Target, a bacterial pyridoxamine 5'-phosphate oxidase N-terminal domain-containing protein: MEVTNLGFDLARVNEIFNAKGGFISLATSDKEGETNIAPVGSVVFVDEQTLFMLRGPLKQTYKNLKENPNAVFMAVNPNLSNWLKFIFTGKFGASYGYRIYTRLREETEIDSNHIKMAFKRYGVFARLKGARVIESTLKKVLVFDILNVREIVF

Starting binder, a 91-residue minibinder: HDDDEDLRLALLLFLAFGREALLLVLSFAAVAEEAARNRGRRRVKNVTVEFFPNGKLSEVTVPISDNIKDSVRELMRKMLAAADDDDDDDD

The predicted pose of the binder on its target:
Amino acid sequence: MEVTNLGFDLARVNEIFNAKGGFISLATSDKEGETNIAPVGSVVFVDEQTLFMLRGPLKQTYKNLKENPNAVFMAVNPNLSNWLKFIFTGKFGASYGYRIYTRLREETEIDSNHIKMAFKRYGVFARLKGARVIESTLKKVLVFDILNVREIVF
Amino acid sequence: HDDDEDLRLALLLFLAFGREALLLVLSFAAVAEEAARNRGRRRVKNVTVEFFPNGKLSEVTVPISDNIKDSVRELMRKMLAAADDDDDDDD
């Protein structure tokens, strides 16, 4: 059953998506339903209805979004035990993490506030030269409507 | 056996690309598991994964099978193979 447990706890979801050492992925599909999975560096929750990501150097993801604006963000705060459980049982043991079902609303120009919010998870490392080089390549922001949030149960 | 091969591939992937590669594989496995659960309705035949071996974007495509571990193993093999390529496949 893919129903959210008690609705949407933005603070908890944000904690998982922006945890140190955490990982965010984005699933998109073309018109034929073929799925693409790509890593996303950060996601900023504006409120319970809106999130954005910075447009990085992906290709198939953006092709898919032009054809199909539906997208699913997924994040866990995993430890190696989940991977070990999968190796030996074929099932994941993670009991926490979230899928966020979204729809692309718009693509907008990046500004300094977008960068500040998206880089917040990196703390002082956002001021290093490598991070500033990455920052300089970012031109666009993708804004998504949040349609549903489900806890990951494997 | 297969579990030993899976562990070997995971170790190689971790050494080559770090824990983020393993987390991407876990994300793929979750999508594959959901696809297997929905096979009577609409069948996802292939899943593409974008990742950055050596800082350059690469895409690998993996067919989804009923045995999710087979699909995961194939993904790990393809990710490792992409690390060895320096643009010898420009398709």

The site combined an exposed strand edge with a largely hydrophobic surface. The binder's first strand paired with target Thr35 to Ile37 and ran on toward the target's Pro57 to Thr61 segment. Its second helix lay across target Phe23, Ser25 and Phe92, and all three binder helices met the target helix bearing Trp83, Phe86 and Ile87.

Every structure and binding outcome described here was computed, and none was measured. Each design was built on and compared with the incumbent, the best design up to that point.

## Design 1: position 26

Leu26Gln, in the binder's second helix, was predicted to strengthen binding greatly. The leucine had packed against target Trp83 and Phe92. Glutamine kept only Phe92, while binder Leu7 gained a contact with target Ile87. A polar side chain may have let the helices settle differently, but the contacts did not explain so large a gain. This design became the incumbent.

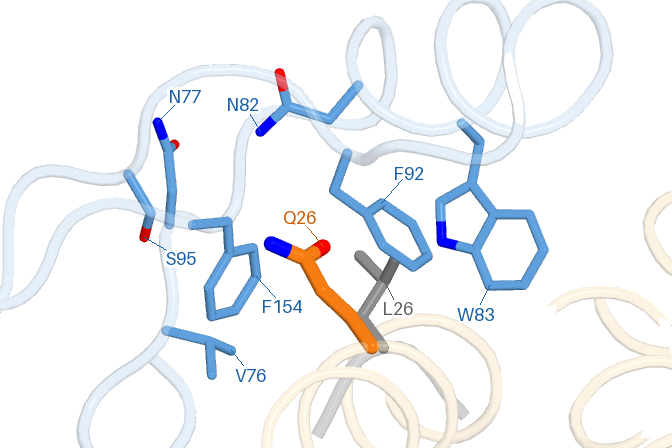
Leu26Gln near target Trp83, Phe92 and Phe154, with the old side chain gray, the new one orange and target residues blue. These views use one predicted model apiece and draw its polar contacts as dashes; a bond that most other predictions lack is treated as absent in the text.

## Design 2: positions 30, 48 and 69

The modeled complex suggested that Ala30Ile, Thr48Ser and Lys69Arg together tightened binding. In the second helix, Ile30 kept alanine's contact with target Phe154 but lost Met74. In the first strand, Ser48 preserved the backbone pairing and added hydrogen bonds to target Asn36 and the Thr35 backbone. In the third helix, Arg69 gave up packing on target Phe86 and Ile87 but hydrogen-bonded to both backbones, where lysine had bonded only to Ile87. The new polar bonds may have helped, though this design could not apportion credit. All three replacements joined the incumbent.

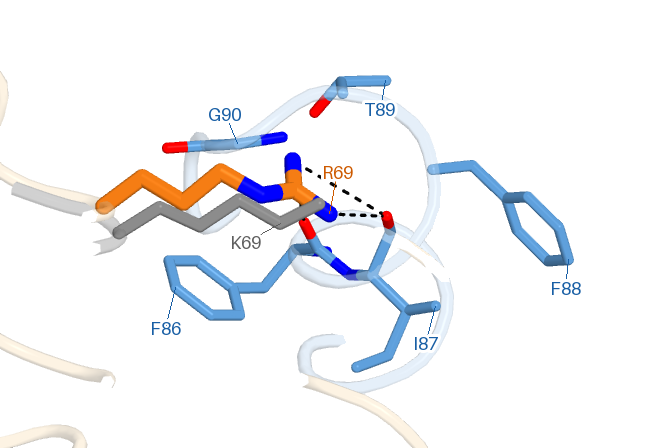
Lys69Arg beside target Phe86 through Gly90.

## Design 3: position 50

The predicted effect of Glu50Ile was a large decrease in binding. From the binder's first strand, glutamate had hydrogen-bonded to target Asn36, Thr61 and the backbone of Lys59 through Thr61. Isoleucine kept the strand pairing and packed on target Asn36, Ala38 and Pro39, but its hydrocarbon side chain could make none of those bonds. Their loss was the likely cause, and Glu50 stayed.

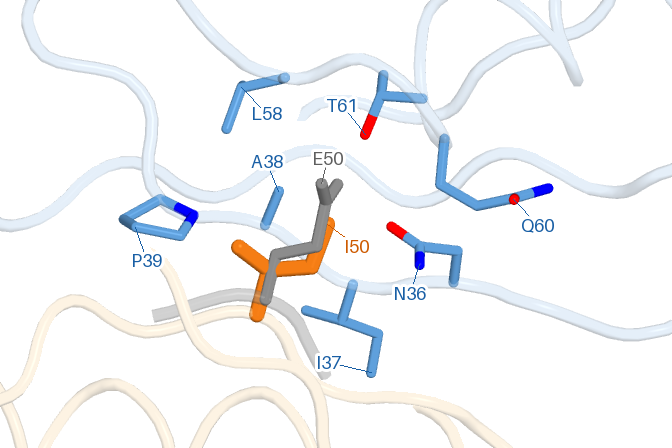
Glu50Ile among target Asn36, Ala38, Leu58, Gln60 and Thr61.

## Design 4: position 24

Carrying Leu24Phe, the binder was expected to attach about as firmly as the incumbent. Leucine in the second helix had touched only target Phe23, whereas the ring also reached Ile37, Ala38 and Pro39. Binder Asn46 meanwhile lost its backbone hydrogen bond to target Glu34. Covering more surface brought no net benefit, and the replacement was not kept.

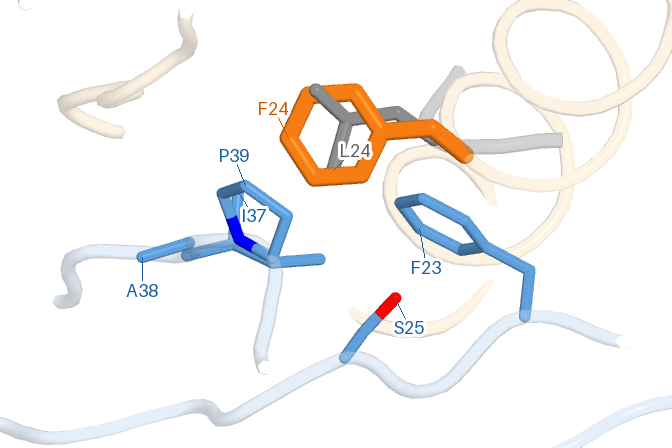
Leu24Phe near target Phe23, Ile37, Ala38 and Pro39.

## Design 5: position 22

The Leu22Trp variant was modeled as a worse binder than the incumbent. Like leucine, tryptophan packed from the second helix against target Leu80 and Trp83 and kept a backbone hydrogen bond to Trp83. Nearby, however, binder Asp3 lost target Ile87 and binder Leu23 lost target Leu80. The bulky indole may have nudged its neighbors out of place. Leu22 was retained.

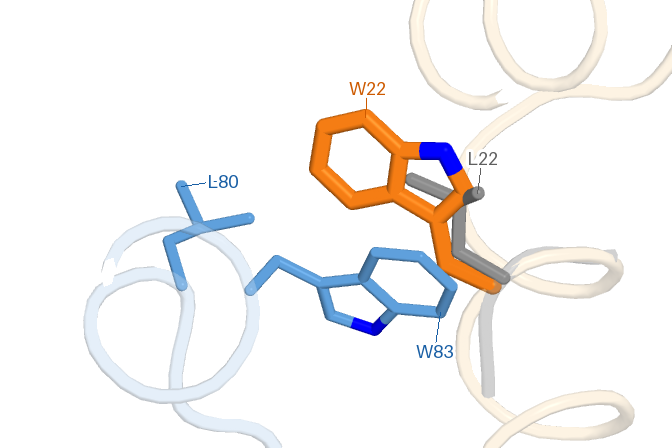
Leu22Trp beside target Leu80 and Trp83.

## Design 6: positions 24, 54 and 68

Leu24Phe, Asn54Gly and Ile68Val in the binder left predicted binding about as it was. Phe24 again extended to target Ile37 through Pro39, while binder Val31 slipped off Ile37. Position 54, in a loop, and position 68, in the third helix, had no lasting contact with the target before or after. The incumbent stood.

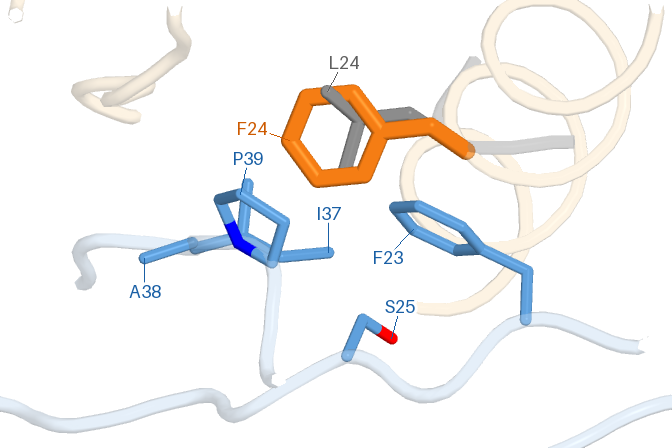
Leu24Phe with target Phe23, Ser25 and Ile37 through Pro39.

## Design 7: position 45

The model suggested that Lys45Ser made little difference to binding. Both residues, in the loop before the binder's first strand, only grazed target Glu34. The lysine's positive charge apparently gained little from that nearby acid. The replacement was not adopted.

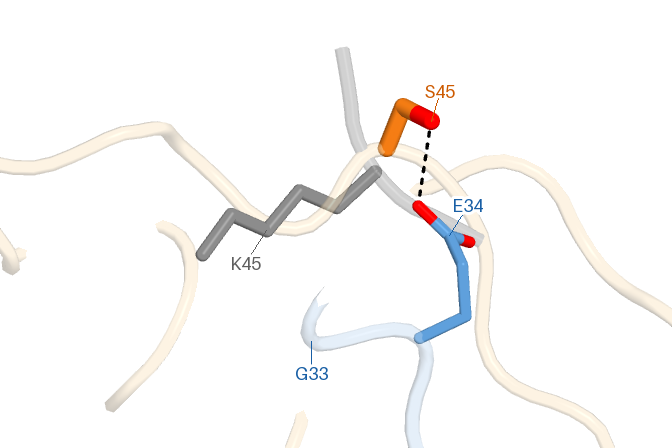
Lys45Ser near target Gly33 and Glu34.

## Design 8: positions 27, 46 and 59

For Ser27Asn, Asn46Tyr and Glu59Gln together, the computed change in binding was negligible. Asn27, in the second helix, kept serine's hydrogen bond to target Ser25 and added packing on Ser25 and Met74. Tyr46 held target Glu34 through the backbone, as asparagine had, and Gln59 in the second strand still rested on target Gln60. With the existing interactions preserved, the incumbent was neither bettered nor replaced.

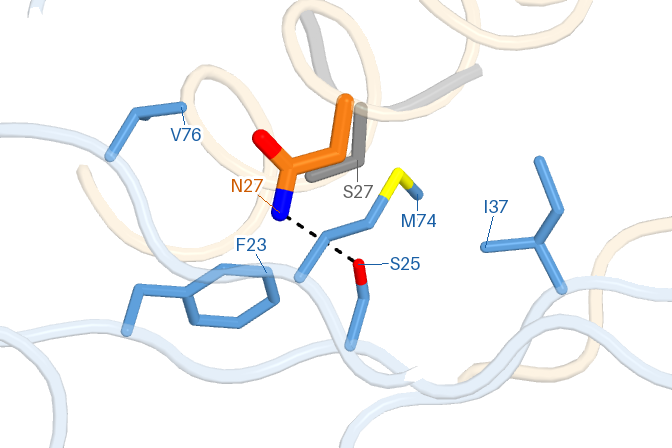
Ser27Asn near target Phe23, Ser25 and Met74.

## Design 9: position 52

With Phe52Tyr, the binder was predicted to hold the target about as firmly as before. This loop phenylalanine had packed on target Pro39, Pro57 and Leu58. Tyrosine kept only Pro57 but hydrogen-bonded to its backbone, so a polar bond seemed to offset the lost packing. Phe52 stayed.

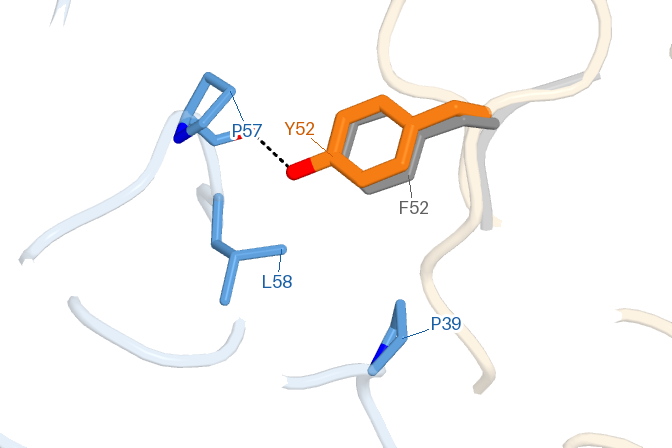
Phe52Tyr beside target Pro39, Pro57 and Leu58.

## Design 10: positions 7, 50 and 69

The variant combining Leu7Met, Glu50Leu and Arg69Pro was predicted to be a far worse binder. It could not be placed reliably on the target, so its contacts were unknown. Leucine could not supply Glu50's side-chain hydrogen bonds, and proline both removed Arg69's and risked distorting the third helix. Leu7 had packed on target Ile87. Design 3 made position 50 a likely contributor, but the effects were inseparable and all three were dropped.

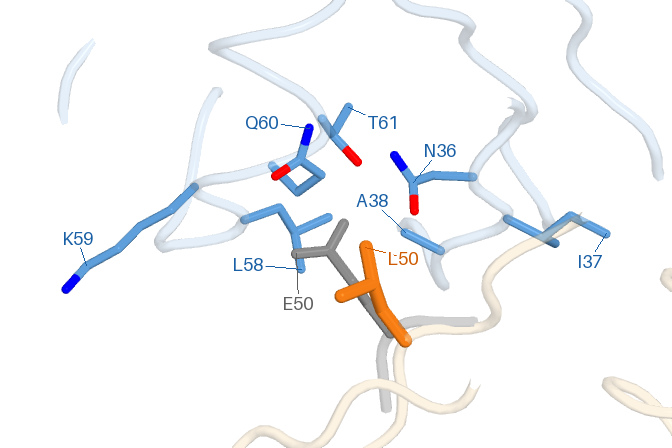
Glu50Leu with target Asn36 through Ala38 and Leu58 through Thr61.

## Design 11: position 34

Glu34Asp, in the binder's second helix, left modeled binding essentially unchanged. Although shorter by one carbon, aspartate still formed the salt bridge with target Arg99, suggesting that either acid could reach it. The incumbent kept its glutamate.

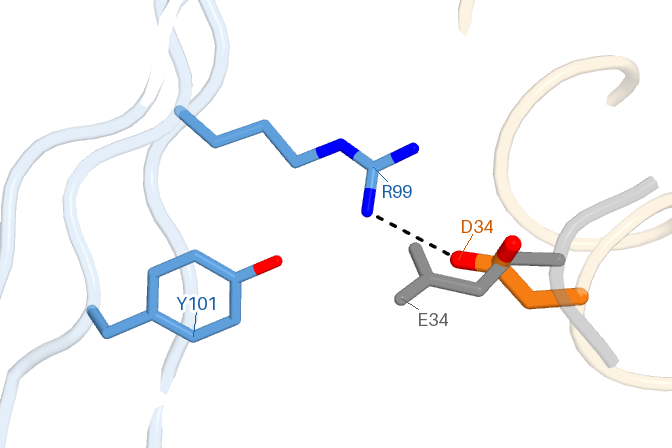
Glu34Asp near target Arg99 and Tyr101.

## Design 12: position 22

The modeled complex indicated that Leu22Gln loosened binding. Glutamine still touched target Trp83 but lost the backbone hydrogen bond to it and the packing on Leu80. Binder Asp3 and Leu7 also came away from target Ile87. A polar amide probably suited this hydrophobic patch poorly, and since tryptophan had also fallen short, size appeared to matter as well. Leu22 remained.

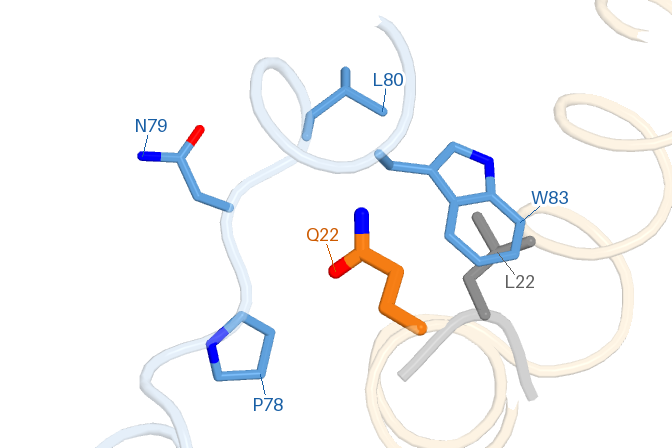
Leu22Gln near target Pro78, Leu80 and Trp83.

## Design 13: position 49

The predicted result of Val49Phe was a steep fall in binding. Valine, in the binder's paired strand, had only brushed target Asn36 and Ile37. Phenylalanine packed on Ile37, while binder Glu59 lost target Gln60. These small changes did not account for the fall, though the ring may have crowded the strand or the binder's own core. It was discarded.

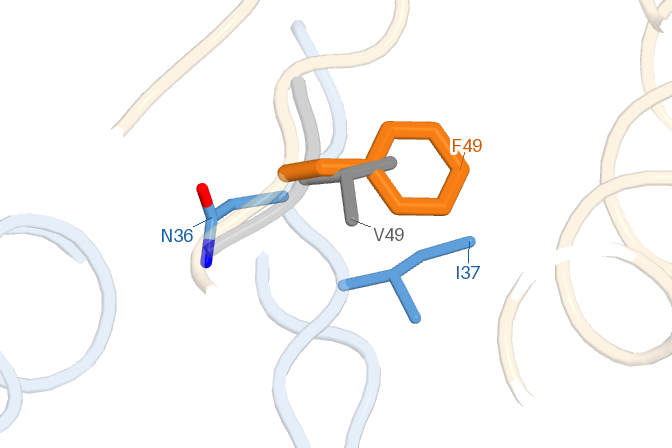
Val49Phe beside target Asn36 and Ile37.

## Design 14: position 69

Carrying Arg69Ser, the binder was expected to attach less firmly. Arginine had hydrogen-bonded to the backbone of target Phe86 and Ile87 and packed on Gly90, at the end of a target helix, where exposed carbonyls tend to favor a positive charge. Serine, presumably too short, made no stable contact, and binder Met76 lost target Trp83. Arg69 stayed.

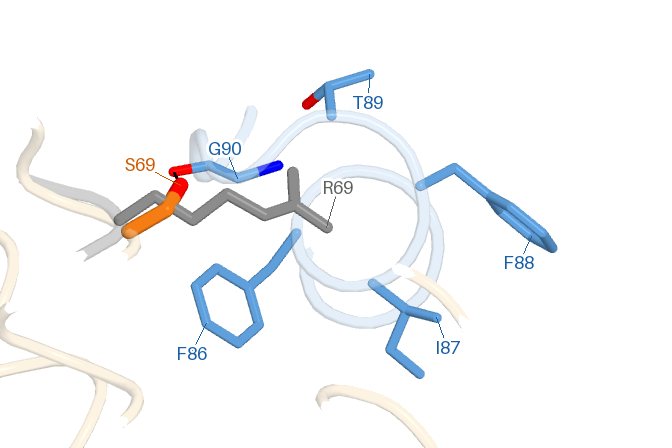
Arg69Ser near target Phe86, Ile87 and Gly90.

## Design 15: position 69

The Arg69Lys variant was modeled as about as good a binder as the incumbent. Lysine lacked arginine's hydrogen bonds here but packed on target Phe86 and Gly90. Reach, perhaps with positive charge, therefore seemed more important than those particular bonds. This reversal also suggested that the gain in design 2 came mainly from Ala30Ile, Thr48Ser or both. The incumbent was unchanged.

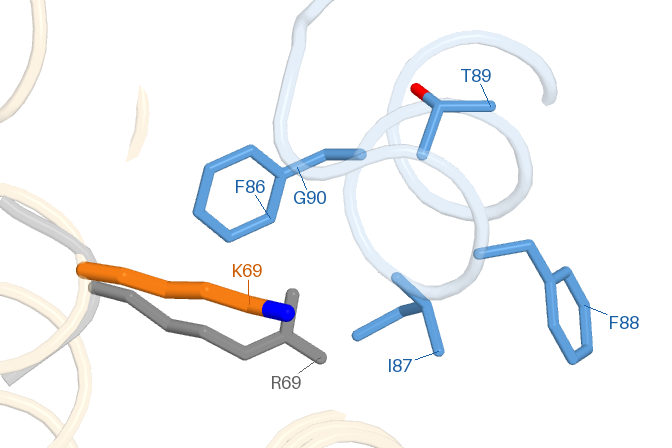
Arg69Lys beside target Phe86 through Gly90.

## Design 16: positions 24, 49 and 59

Leu24Phe, Val49Ala and Glu59Gln together left predicted binding at about the same level. Phe24 made its wider contacts again and Gln59 added a hydrogen bond to target Gln60, while binder Ser27 lost its bond to target Ser25. Ala49, like valine, hardly met the target. Its tolerance in this combination fitted the idea that bulk had been the trouble in design 13. None was carried forward.

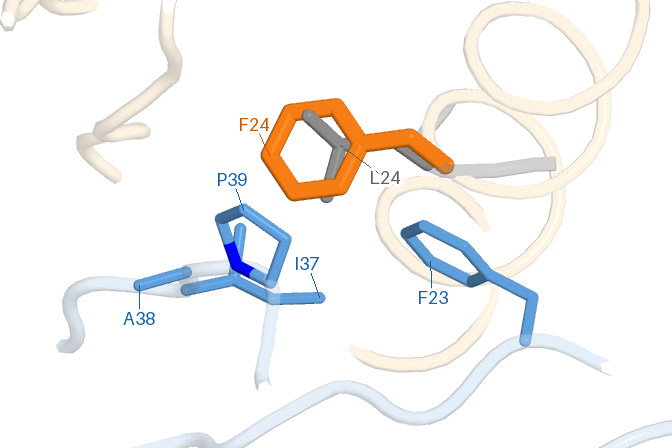
Leu24Phe alongside target Phe23, Ile37, Ala38 and Pro39.

## Design 17: positions 22, 33 and 34

The model suggested that Leu22Tyr, Glu33Leu and Glu34Pro, all in the binder's second helix, weakened binding. Tyr22 packed on target Trp83 but lost Leu80 and the backbone hydrogen bond. Position 33 stayed clear of the target, and Pro34 gave up the salt bridge to target Arg99 and may have disturbed the helix. The changes at 22 and 34 were both plausible causes, and the incumbent stood.

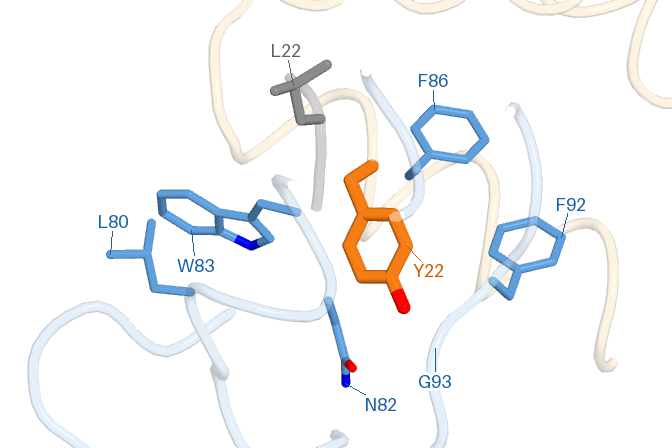
Leu22Tyr near target Leu80, Trp83, Phe86 and Phe92.

## Design 18: positions 3, 50 and 57

For Asp3Glu, Glu50Ile and Leu57Ala, the computed change was a large drop in binding. Glu3, in the first helix, added target Phe88 to its Ile87 contact. Ile50 again lacked glutamate's side-chain hydrogen bonds, and Ala57 lost the loop leucine's packing on target Leu58 and Lys59. Glu50Ile alone had been similarly costly, so the other two could not be judged. None was kept.

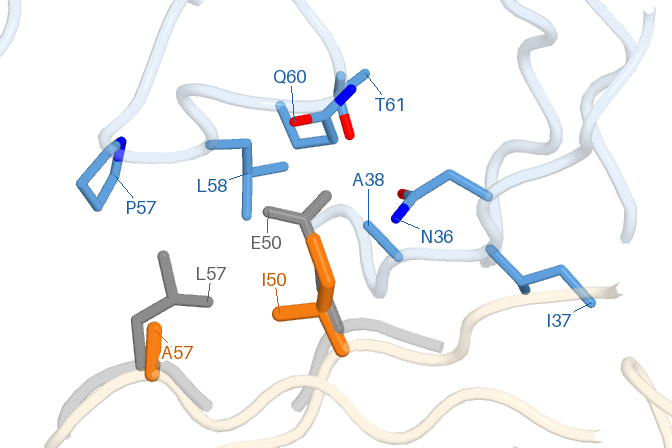
Glu50Ile and Leu57Ala near target Asn36, Ala38, Leu58, Gln60 and Thr61.

## The best design and what the target favored

Design 2 was the best overall, carrying Leu26Gln, Ala30Ile, Thr48Ser and Lys69Arg. It was predicted to bind far better than the starting binder, through a confidently modeled interface.

Its sequence: HDDDEDLRLALLLFLAFGREALLLVQSFAIVAEEAARNRGRRRVKNVSVEFFPNGKLSEVTVPISDNIRDSVRELMRKMLAAADDDDDDDD

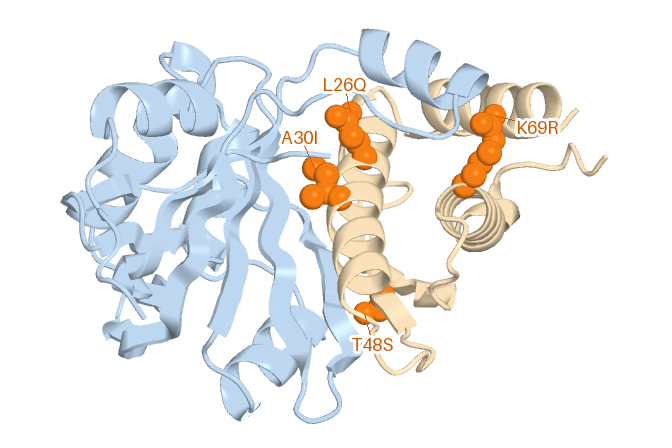
The whole final complex, with the target pale blue, the binder pale orange and side chains that differ from the start as orange spheres.

The predictions favored a binder strand paired with target Thr35 to Ile37 and anchored by Glu50, whose carboxylate engaged target Asn36 and Lys59 through Thr61. On the helical side, they favored a medium-sized hydrophobic residue, Leu22, against target Leu80 and Trp83; glutamine over leucine at binder position 26, beside target Phe92; and a long basic residue at 69, by target Phe86 to Gly90. Binder Ile30, against target Phe154, and Ser48, bonded to target Asn36, were supported only as a pair. Either acid served at binder position 34 opposite target Arg99, as did either phenylalanine or tyrosine at 52 by target Pro57.

The predictions argued against hydrophobic replacements for Glu50, a bulky ring at 49, an aromatic or polar residue at 22, and a short side chain at 69. Both designs that put proline into a binder helix also fared worse, though each carried other replacements. Extra contact alone, as with Phe24, brought no predicted gain.